User: A binder at this site has to cover exposed tryptophan and phenylalanine rings while accommodating nearby serines and arginines, which prefer polar partners or water. How does a 77-residue minibinder manage both? The target is a winged helix DNA-binding domain-containing protein from Sphingomonadaceae.

Target sequence: MPHRSFARMESCRKLVTMRKTLGDALGYRHCASPIWDMLLELYVAEREKRIVYLWSLCSFANVPFSTACRKVTEMEEIGLVRRNLEHRDRRGVEVTLTDNGEALIASVLDRFAEI

Starting design: MTIRERLKAKYEKKAEEEPIETVSELMEAMMEVMDEVYEEVFEENEDLDEDELLLEFAETVDEVYREAIREFRARKQ

A model of the two together, with the target as the first chain:
């Protein structure tokens, strides 16, 4: 296991806190970052062993659900996430990070830790 | 029943069973309702373009959610 796993989660928590601070101060409409916010949630959920379903994920985007849904489609098209359409669970469509999505988030978190 | 009708009916039933006191509770209730309705609608329309179904569902959810929030805040006044 990489020695950076703890540092990455620490950085992730700081980024989540920063996003909330900005949203509270500016209004989420003025600083929305739906793709980033959804990617952070997916990263956290994997470490917490939680399954993330499409609509729950969209609620973290801080934009209307239809906008967030389109962003999930975009993320899948560029290979950052995968929608699991094989329905073994009646709770809906699972969304997970791909290897590329995981690597992208990890690299950003590593860069953030250098600051 | 339309997606809208299903969402509203299930949300109203859930709100009756567990009174909603905060916006966070409303959001959680709506999310559970969305999951249930999506499963029903998806199973009924397995032969459709999933991306189109997801978009229609999401737009309907936006409408129903905003109406529920407006109503909730009016009751708290």
């Amino acid at each position: 296991m990489p020695h950076r796993s703890f540092a990455r989660m620490e950085s992730c928590r700081k980024l989540v806190t920063m996003r909330k601070t900005l949203g509270d101060a500016l209004g989420y409409r003025h600083c929305a970052s739906p793709i980033w916010d959804m990617l952070l949630e997916l990263y956290v959920a994997e470490r917490e062993k939680r399954i993330v379903y499409l609509w729950s994920l969209c609620s973290f985007a801080n934009v209307p659900f239809s906008t967030a849904c389109r962003k999930v489609t975009e993320m899948e098209e560029i290979g950052l996430v995968r929608r699991n359409l094989e329905h073994r669970d009646r709770r809906g469509v699972e969304v997970t990070l791909t290897d590329n999505g995981e690597a992208l988030i990890a690299s950003v978190l590593d860069r953030f830790a250098e600051i | 029943m339309t997606i809208r009708e299903r969402l509203k009916a299930k949300y109203e039933k859930k709100a009756e069973e567990e009174p909603i006191e905060t916006v966070s509770e409303l959001m959680e209730a709506m999310m559970e309702v969305m999951d249930e309705v999506y499963e029903e609608v998806f199973e009924e329309n397995e032969d459709l373009d999933e991306d189109e179904l997801l978009l229609e569902f999401a737009e309907t959810v936006d409408e129903v959610y905003r109406e529920a929030i407006r109503e909730f805040r009016a009751r708290k006044q």

Reply: Every structure and binding outcome here is computed, with no experimental measurement behind it. The binder starts out using its second and third helices. Its Met31, Met34, Tyr38, Leu54, Phe57 and Ala58 gather around target Trp55, and its Met34, Ala58 and Val61 meet target Phe65. Binder Asp62 hydrogen-bonds to target Phe65 and Ser66, while binder Asp51 and Glu59 form salt bridges with target Arg83 and Arg70, respectively. Each variant changes the best design so far and is compared with it.

User: Is T60A predicted to improve binding, or is it a liability?

Reply: It improves predicted binding and is carried forward. Neither threonine nor alanine at this spot on the binder's third helix touches the target steadily, so contacts do not explain the gain. Alanine favors helices more than threonine does and may steady this one.

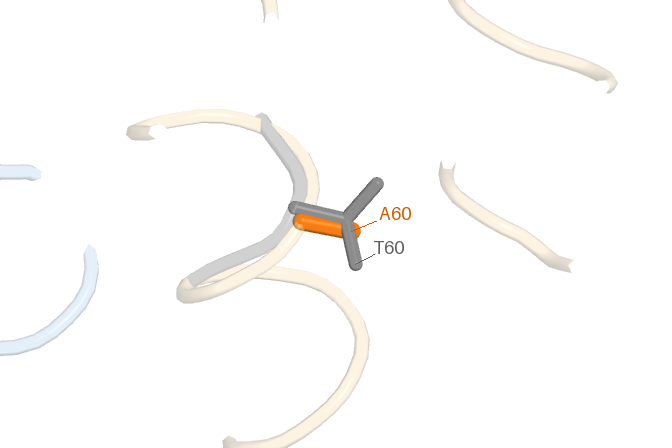
T60A is shown with the old side chain gray and the new one orange; target residues, blue in close-ups, are too distant to appear here. These views use one predicted model apiece and draw its polar contacts as dashes; a bond that most other predictions lack is treated as absent in the text.

User: Is the M31G/E43A variant worth pursuing for binding?

Reply: No, it is predicted to bind far worse. On the binder's second helix, Met31 rests against target Trp55 and Phe65, while Glu43 has no steady partner. The variant cannot be placed reliably on the target. Glycine may uncover the rings and loosen the helix, though its effect is not isolated.

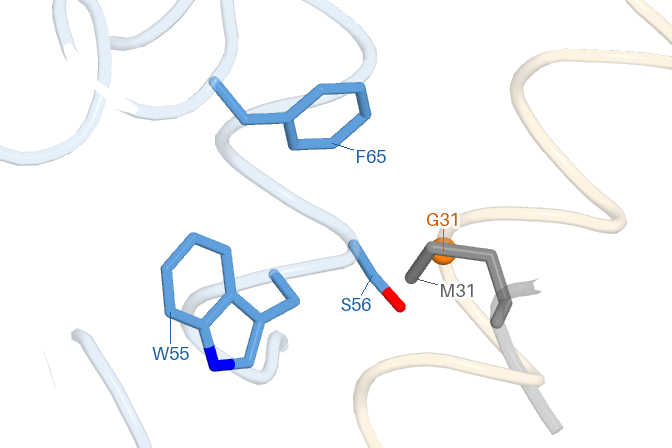
M31G is shown beside target Trp55, Ser56 and Phe65.

User: Suppose Y38E/L55R were present. Would the design be expected to bind more poorly?

Reply: Yes, far more poorly in the prediction. Binder Tyr38 lies against target Trp55, and binder Leu55 against target Arg70. No dependable arrangement emerges after the changes. A carboxylate beside an aromatic ring and an arginine facing another arginine are both plausible costs.

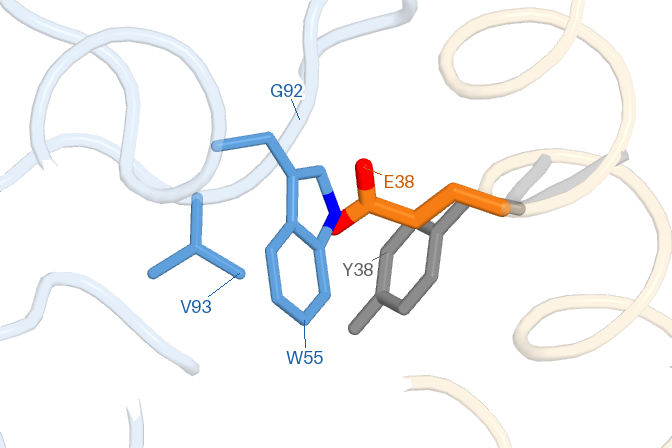
Y38E is shown near target Trp55, Gly92 and Val93, with the variant laid onto the earlier design's pose.

User: Could D35Y/D62M boost predicted affinity?

Reply: No, it is expected to reduce binding sharply. Binder Asp35 has no steady contact, but Asp62 hydrogen-bonds to the backbone of target Phe65 and Ser66 and to the serine's hydroxyl. The variant's placement is uncertain. Methionine cannot reproduce that network, which may matter more than the added tyrosine.

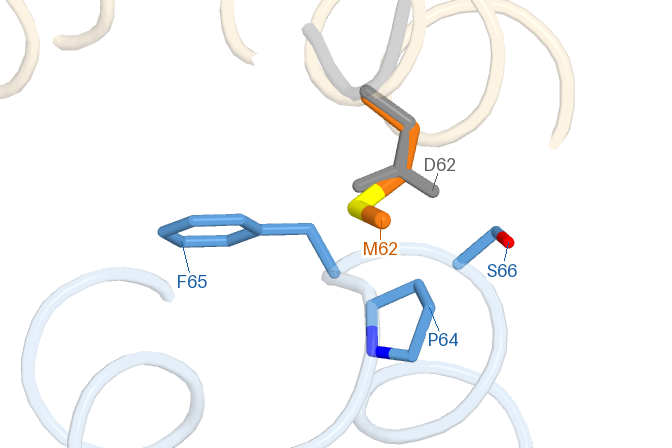
D62M is shown near target Pro64, Phe65 and Ser66, with the variant superimposed on the earlier pose.

User: Where does Y38I/F57V land relative to the best design so far?

Reply: Far below it in predicted binding. Binder Tyr38 and Phe57 reach target Trp55 from the second and third helices. Their shorter, beta-branched replacements may enclose the ring poorly, but the modelled complex is too uncertain to show new contacts.

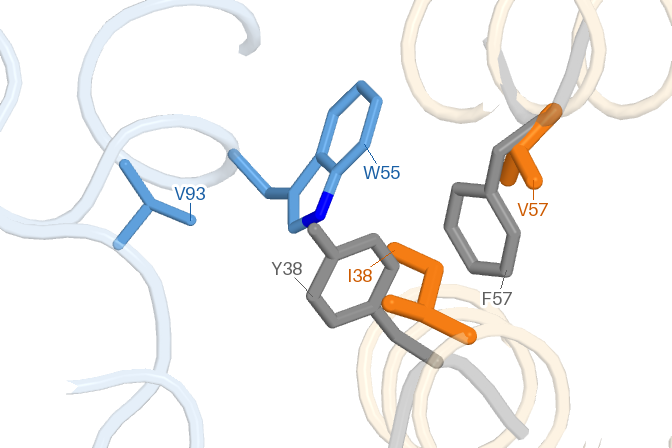
Y38I/F57V is shown with target Trp55 and Val93.

User: Does M31V/E39F weaken predicted binding?

Reply: No, it strengthens predicted binding, and both changes are kept. On the binder's second helix, Val31 touches target Ser56 where methionine met Trp55 and Phe65. Binder Phe39 keeps the glutamate's contact with target Arg90 and adds Asp89. Elsewhere, binder Met27 gains target Ser59, and binder Glu50 loses target Leu85. An aromatic face suits an arginine neighbor, but either change could account for the gain.

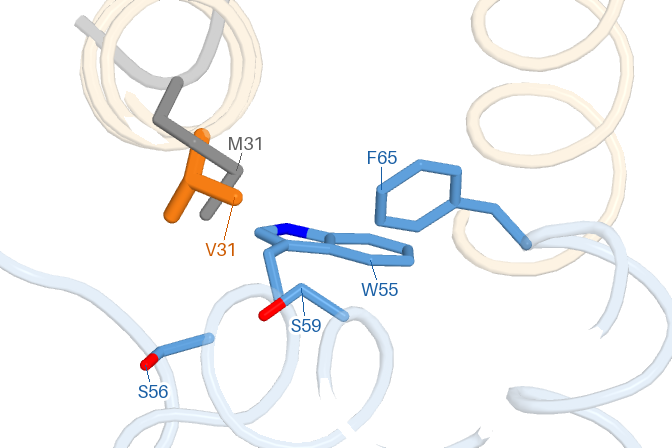
M31V is shown among target Trp55, Ser56, Ser59 and Phe65.

User: Does M27Y/D51Q improve modelled binding, or is it a liability?

Reply: It is a large predicted liability. Binder Met27 touches target Ser59 and Phe65, whereas tyrosine keeps only the serine. At binder position 51, the salt bridge to target Arg83 becomes a hydrogen bond. Binder Ala58 gains target Cys69, but binder Phe42 and Glu50 lose target Arg88, and binder Leu55 loses target Ser66. Reduced cover of Phe65, the lost charge pairs, or both may be responsible.

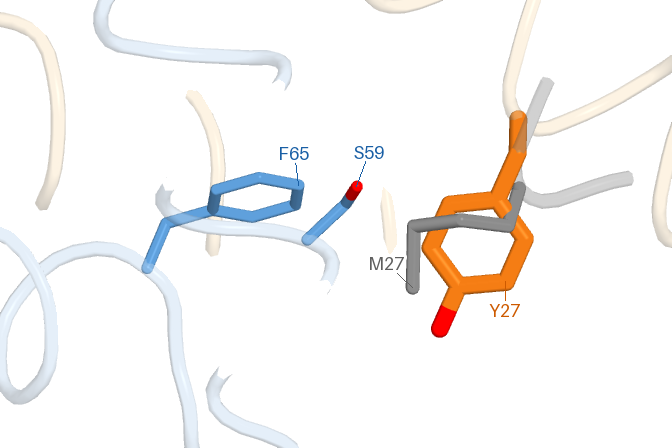
M27Y is shown beside target Ser59 and Phe65.

User: Is F42Y/D62S worth pursuing?

Reply: No, its computed binding is far worse. Binder Phe42 leans on target Arg88, and binder Asp62 bonds to target Phe65 and Ser66. The variant has no trustworthy bound position. Serine can hydrogen-bond, but being shorter and uncharged, it may be a poor substitute for aspartate. The tyrosine could also contribute.

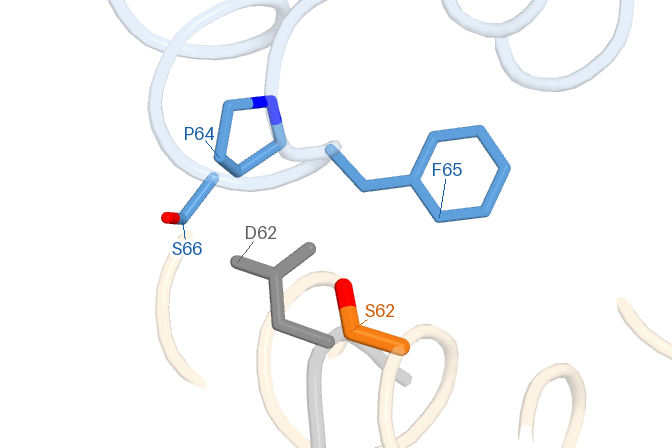
D62S is shown with target Pro64, Phe65 and Ser66.

User: Suppose the binder carried D51N/V61A. Would its predicted binding be poorer?

Reply: No, it is predicted to be better, and both third-helix changes are carried forward. Binder Asn51 hydrogen-bonds to target Arg83 in place of the salt bridge. Ala61 only grazes target Phe65, which valine sat against, but binder Met30 and Val31 now meet that ring, while binder Tyr38 leaves target Trp55. The smaller side chain may let the second helix settle closer to Phe65, though neither change is isolated.

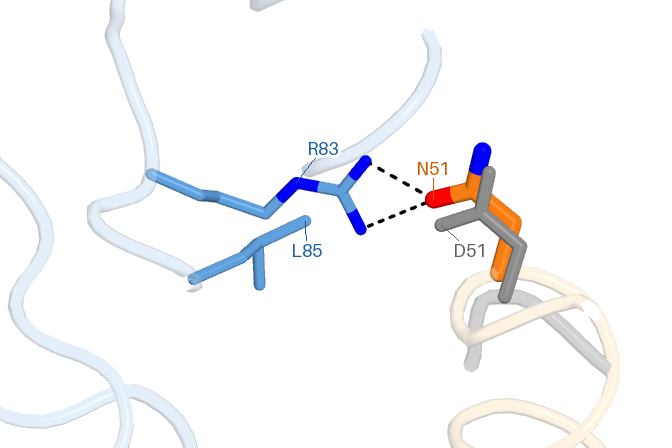
D51N is shown near target Arg83 and Leu85.

User: Could E50D boost affinity in the model?

Reply: No, binding is expected to stay level, so the binder keeps Glu50. This third-helix residue skims target Leu85 and Val93, while aspartate rests against Leu85. The charge is unchanged, and such a peripheral contact probably adds little.

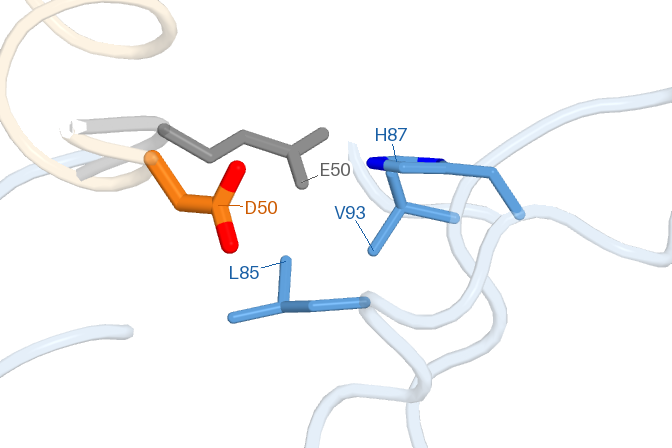
E50D is shown with target Leu85, His87 and Val93.

User: Where does D35N/F42K land against the best design so far?

Reply: On par in predicted binding, and it is not adopted. Binder Asp35 brushes target Trp55, whereas asparagine lies against target Arg91. Binder position 42 has no steady contact as either phenylalanine or lysine, which may explain why so different a side chain is tolerated.

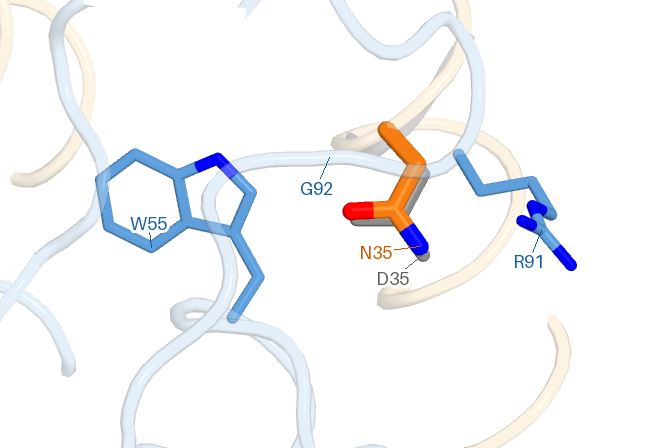
D35N is shown near target Trp55, Arg91 and Gly92.

User: Does D62N weaken computed binding?

Reply: Yes, predicted binding is weaker, so Asp62 stays in the binder. Asparagine still touches target Pro64 and Phe65, and still bonds to the Phe65 backbone and Ser66 side chain. The bond to the Ser66 backbone disappears, however, as does binder Val31's contact with Phe65. These target residues begin a helix, where backbone NH groups are exposed. A carboxylate can accept hydrogen bonds through both oxygens and complements the helix's positive end, which probably explains its advantage over a similarly shaped amide.

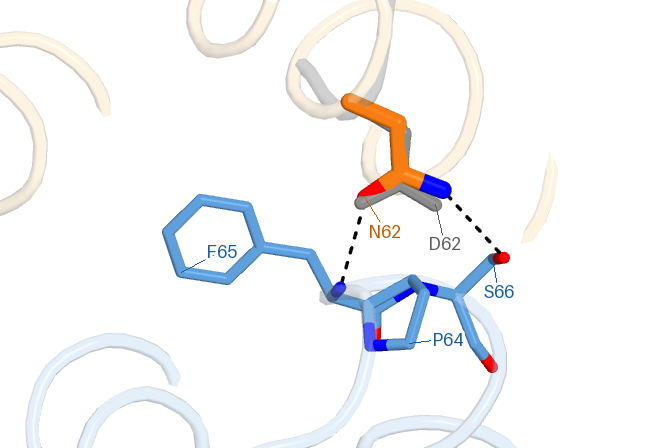
D62N is shown beside target Pro64, Phe65 and Ser66.

User: Is L55E/A58D expected to improve binding, or to be a liability?

Reply: It is predicted to be a severe liability. On the binder's third helix, Leu55 touches target Ser66 and Arg70, and Ala58 nestles among target Trp55, Phe65 and Ser66. The variant finds no convincing placement. Burying a charge where a methyl group fits is the likelier problem, although Glu55 may share the blame.

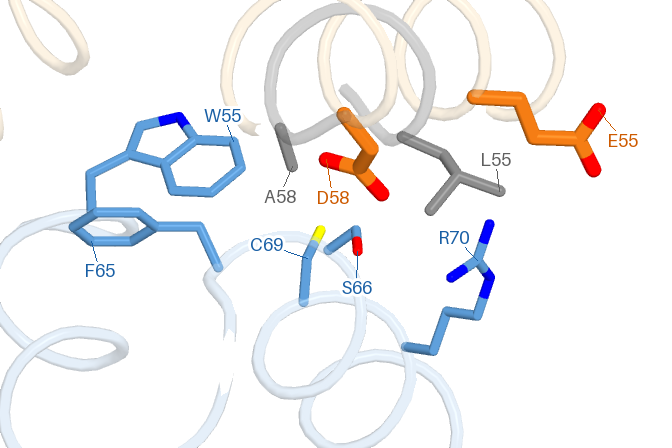
L55E/A58D is shown with target Trp55, Phe65, Ser66, Cys69 and Arg70.

User: Is the A58N/D62T variant worth pursuing for binding?

Reply: No, it is modelled to bind far worse. The binder also sits differently. Its residue 58 leaves target Trp55 and Ser66, lying against Pro64 and Phe65 and bonding to the backbone of Val63 and Phe65. Binder Thr62 abandons the aspartate's network to touch target Trp55 and bond to Ser59. The new hydrogen bonds apparently do not compensate for the original fit.

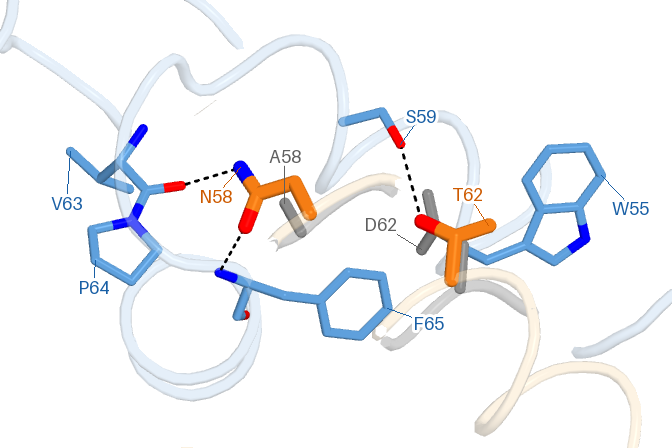
A58N/D62T is shown with target Trp55, Ser59, Val63, Pro64 and Phe65, with the old binder laid onto the new pose.

User: Suppose D35Q/F39P were present. Would predicted binding suffer?

Reply: No, it is expected to be about as good as before, and the changes are not kept. Binder Gln35 goes beyond aspartate's glancing contact to rest on target Trp55 and bond to the Ser56 backbone, and binder Tyr38 regains Trp55. Proline, however, gives up most of the phenylalanine's contact with target Arg90 and may strain the second helix. Gains and losses could be cancelling.

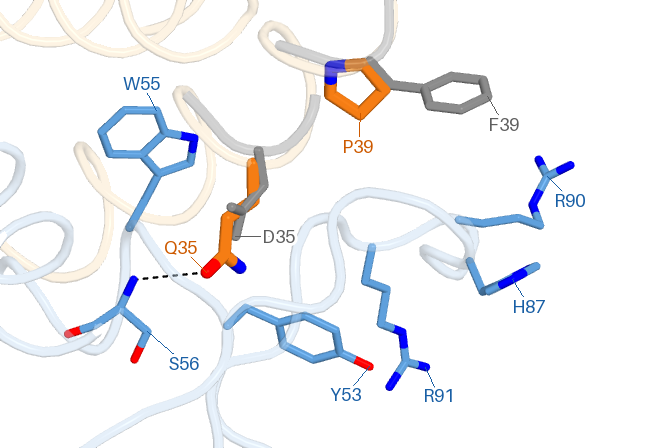
D35Q/F39P is shown with target Tyr53, Trp55, Ser56, His87, Arg90 and Arg91.

User: Could L55I boost computed affinity?

Reply: No, predicted binding holds level, and the binder retains Leu55. Isoleucine keeps the contact with target Arg70 and trades Ser66 for Cys69. Either hydrophobic shape seems able to lie along the arginine.

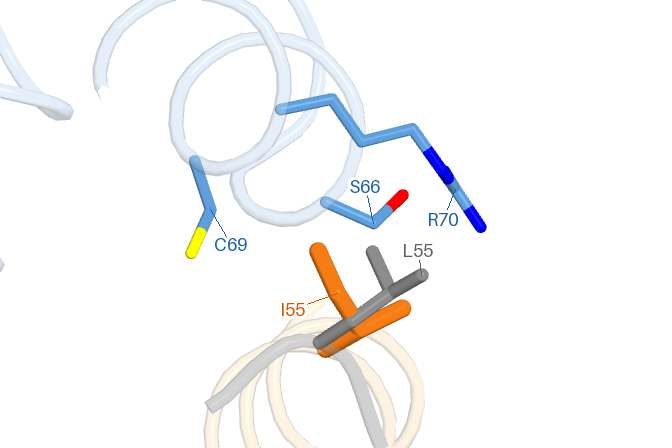
L55I is shown beside target Ser66, Cys69 and Arg70.

User: Where does E43W/L55M fall relative to the best design so far?

Reply: About even in the prediction, so that design stands. Binder Met55 keeps leucine's contacts with target Ser66 and Arg70 and adds Cys69. On the second helix, binder residue 43 swaps a faint touch on target Arg90 for an equally faint one on Arg88. A large ring presumably offers little when it hardly reaches the target.

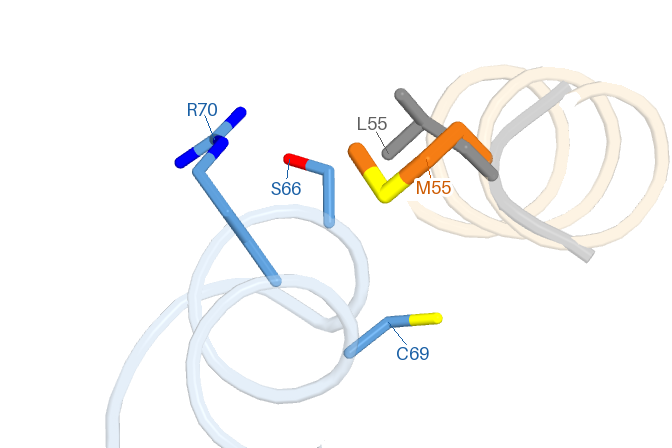
L55M is shown with target Ser66, Cys69 and Arg70.

User: Does F39V/D62K weaken binding in the model?

Reply: Yes, predicted binding drops steeply. Beforehand, binder Phe39 rests on target Arg90 and binder Asp62 bonds to target Phe65 and Ser66; afterward, no reliable complex emerges. Lysine would bring a positive hydrogen-bond donor to backbone groups that need an acceptor. That reading fits the other replacements of Asp62, though valine's share is unknown.

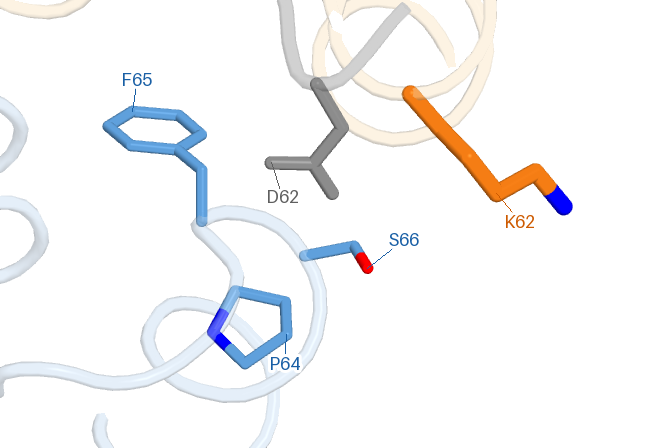
D62K is shown near target Pro64, Phe65 and Ser66.

User: Does M27D/A58S improve predicted binding, or is it a liability?

Reply: It is a major liability in the prediction. Binder Asp27 loses methionine's contacts with target Ser59 and Phe65, and binder Val31 also leaves that ring. Binder Ser58 keeps alanine's contacts with target Trp55, Phe65 and Ser66 and adds Cys69. Uncovering Phe65 or burying a hydroxyl between the rings could each be costly.

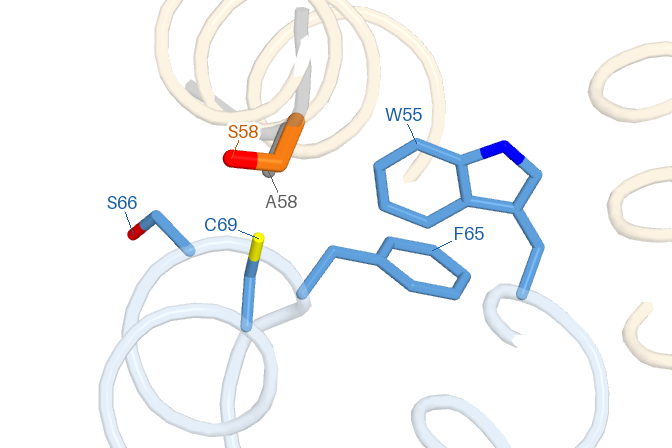
A58S is shown among target Trp55, Phe65, Ser66 and Cys69.

User: Which design is best overall, and what does this target want from a binder?

Reply: The best carries M31V/E39F/D51N/T60A/V61A. It is predicted to bind far better than the starting design, with a confidently modelled interface.

Final sequence: MTIRERLKAKYEKKAEEEPIETVSELMEAMVEVMDEVYFEVFEENEDLDENELLLEFAEAADEVYREAIREFRARKQ

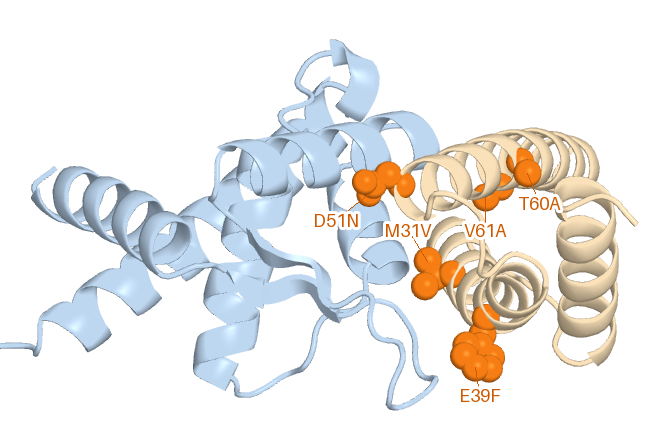
The final complex is shown with the target pale blue, the binder pale orange and the side chains that differ from the start as orange spheres.

The predictions favor a hydrophobic cradle for the target's aromatic rings. Binder Val31, Met34 and Ala58 touch both Trp55 and Phe65. Binder Leu54 and Phe57 add cover for the tryptophan, and binder Met27, Met30 and Tyr65 for the phenylalanine. Beside this cradle, the clearest preference is for aspartate at binder position 62, bonding to the start of the target helix at Phe65 and Ser66. Every variant replacing it fares worse, even with asparagine alone.

Around the edge, the favored design sets Phe39 against target Arg90, Asn51 against target Arg83, and Leu55 and Glu59 against target Arg70. Isoleucine or methionine also serves at binder position 55, and positions 35, 42, 43 and 50 accept some variation. Alanine is favored over threonine at binder position 60, while the other retained changes are supported only as pairs.

The predictions disfavor charged or polar side chains at binder positions 27 and 58, glycine at 31, introducing charges at 38 and 55 together, and shrinking the aromatics at 38 and 57 together. Those warnings all come from paired changes, but they point the same way: keep close-fitting nonpolar side chains around the target's rings, with an aspartate facing its exposed backbone.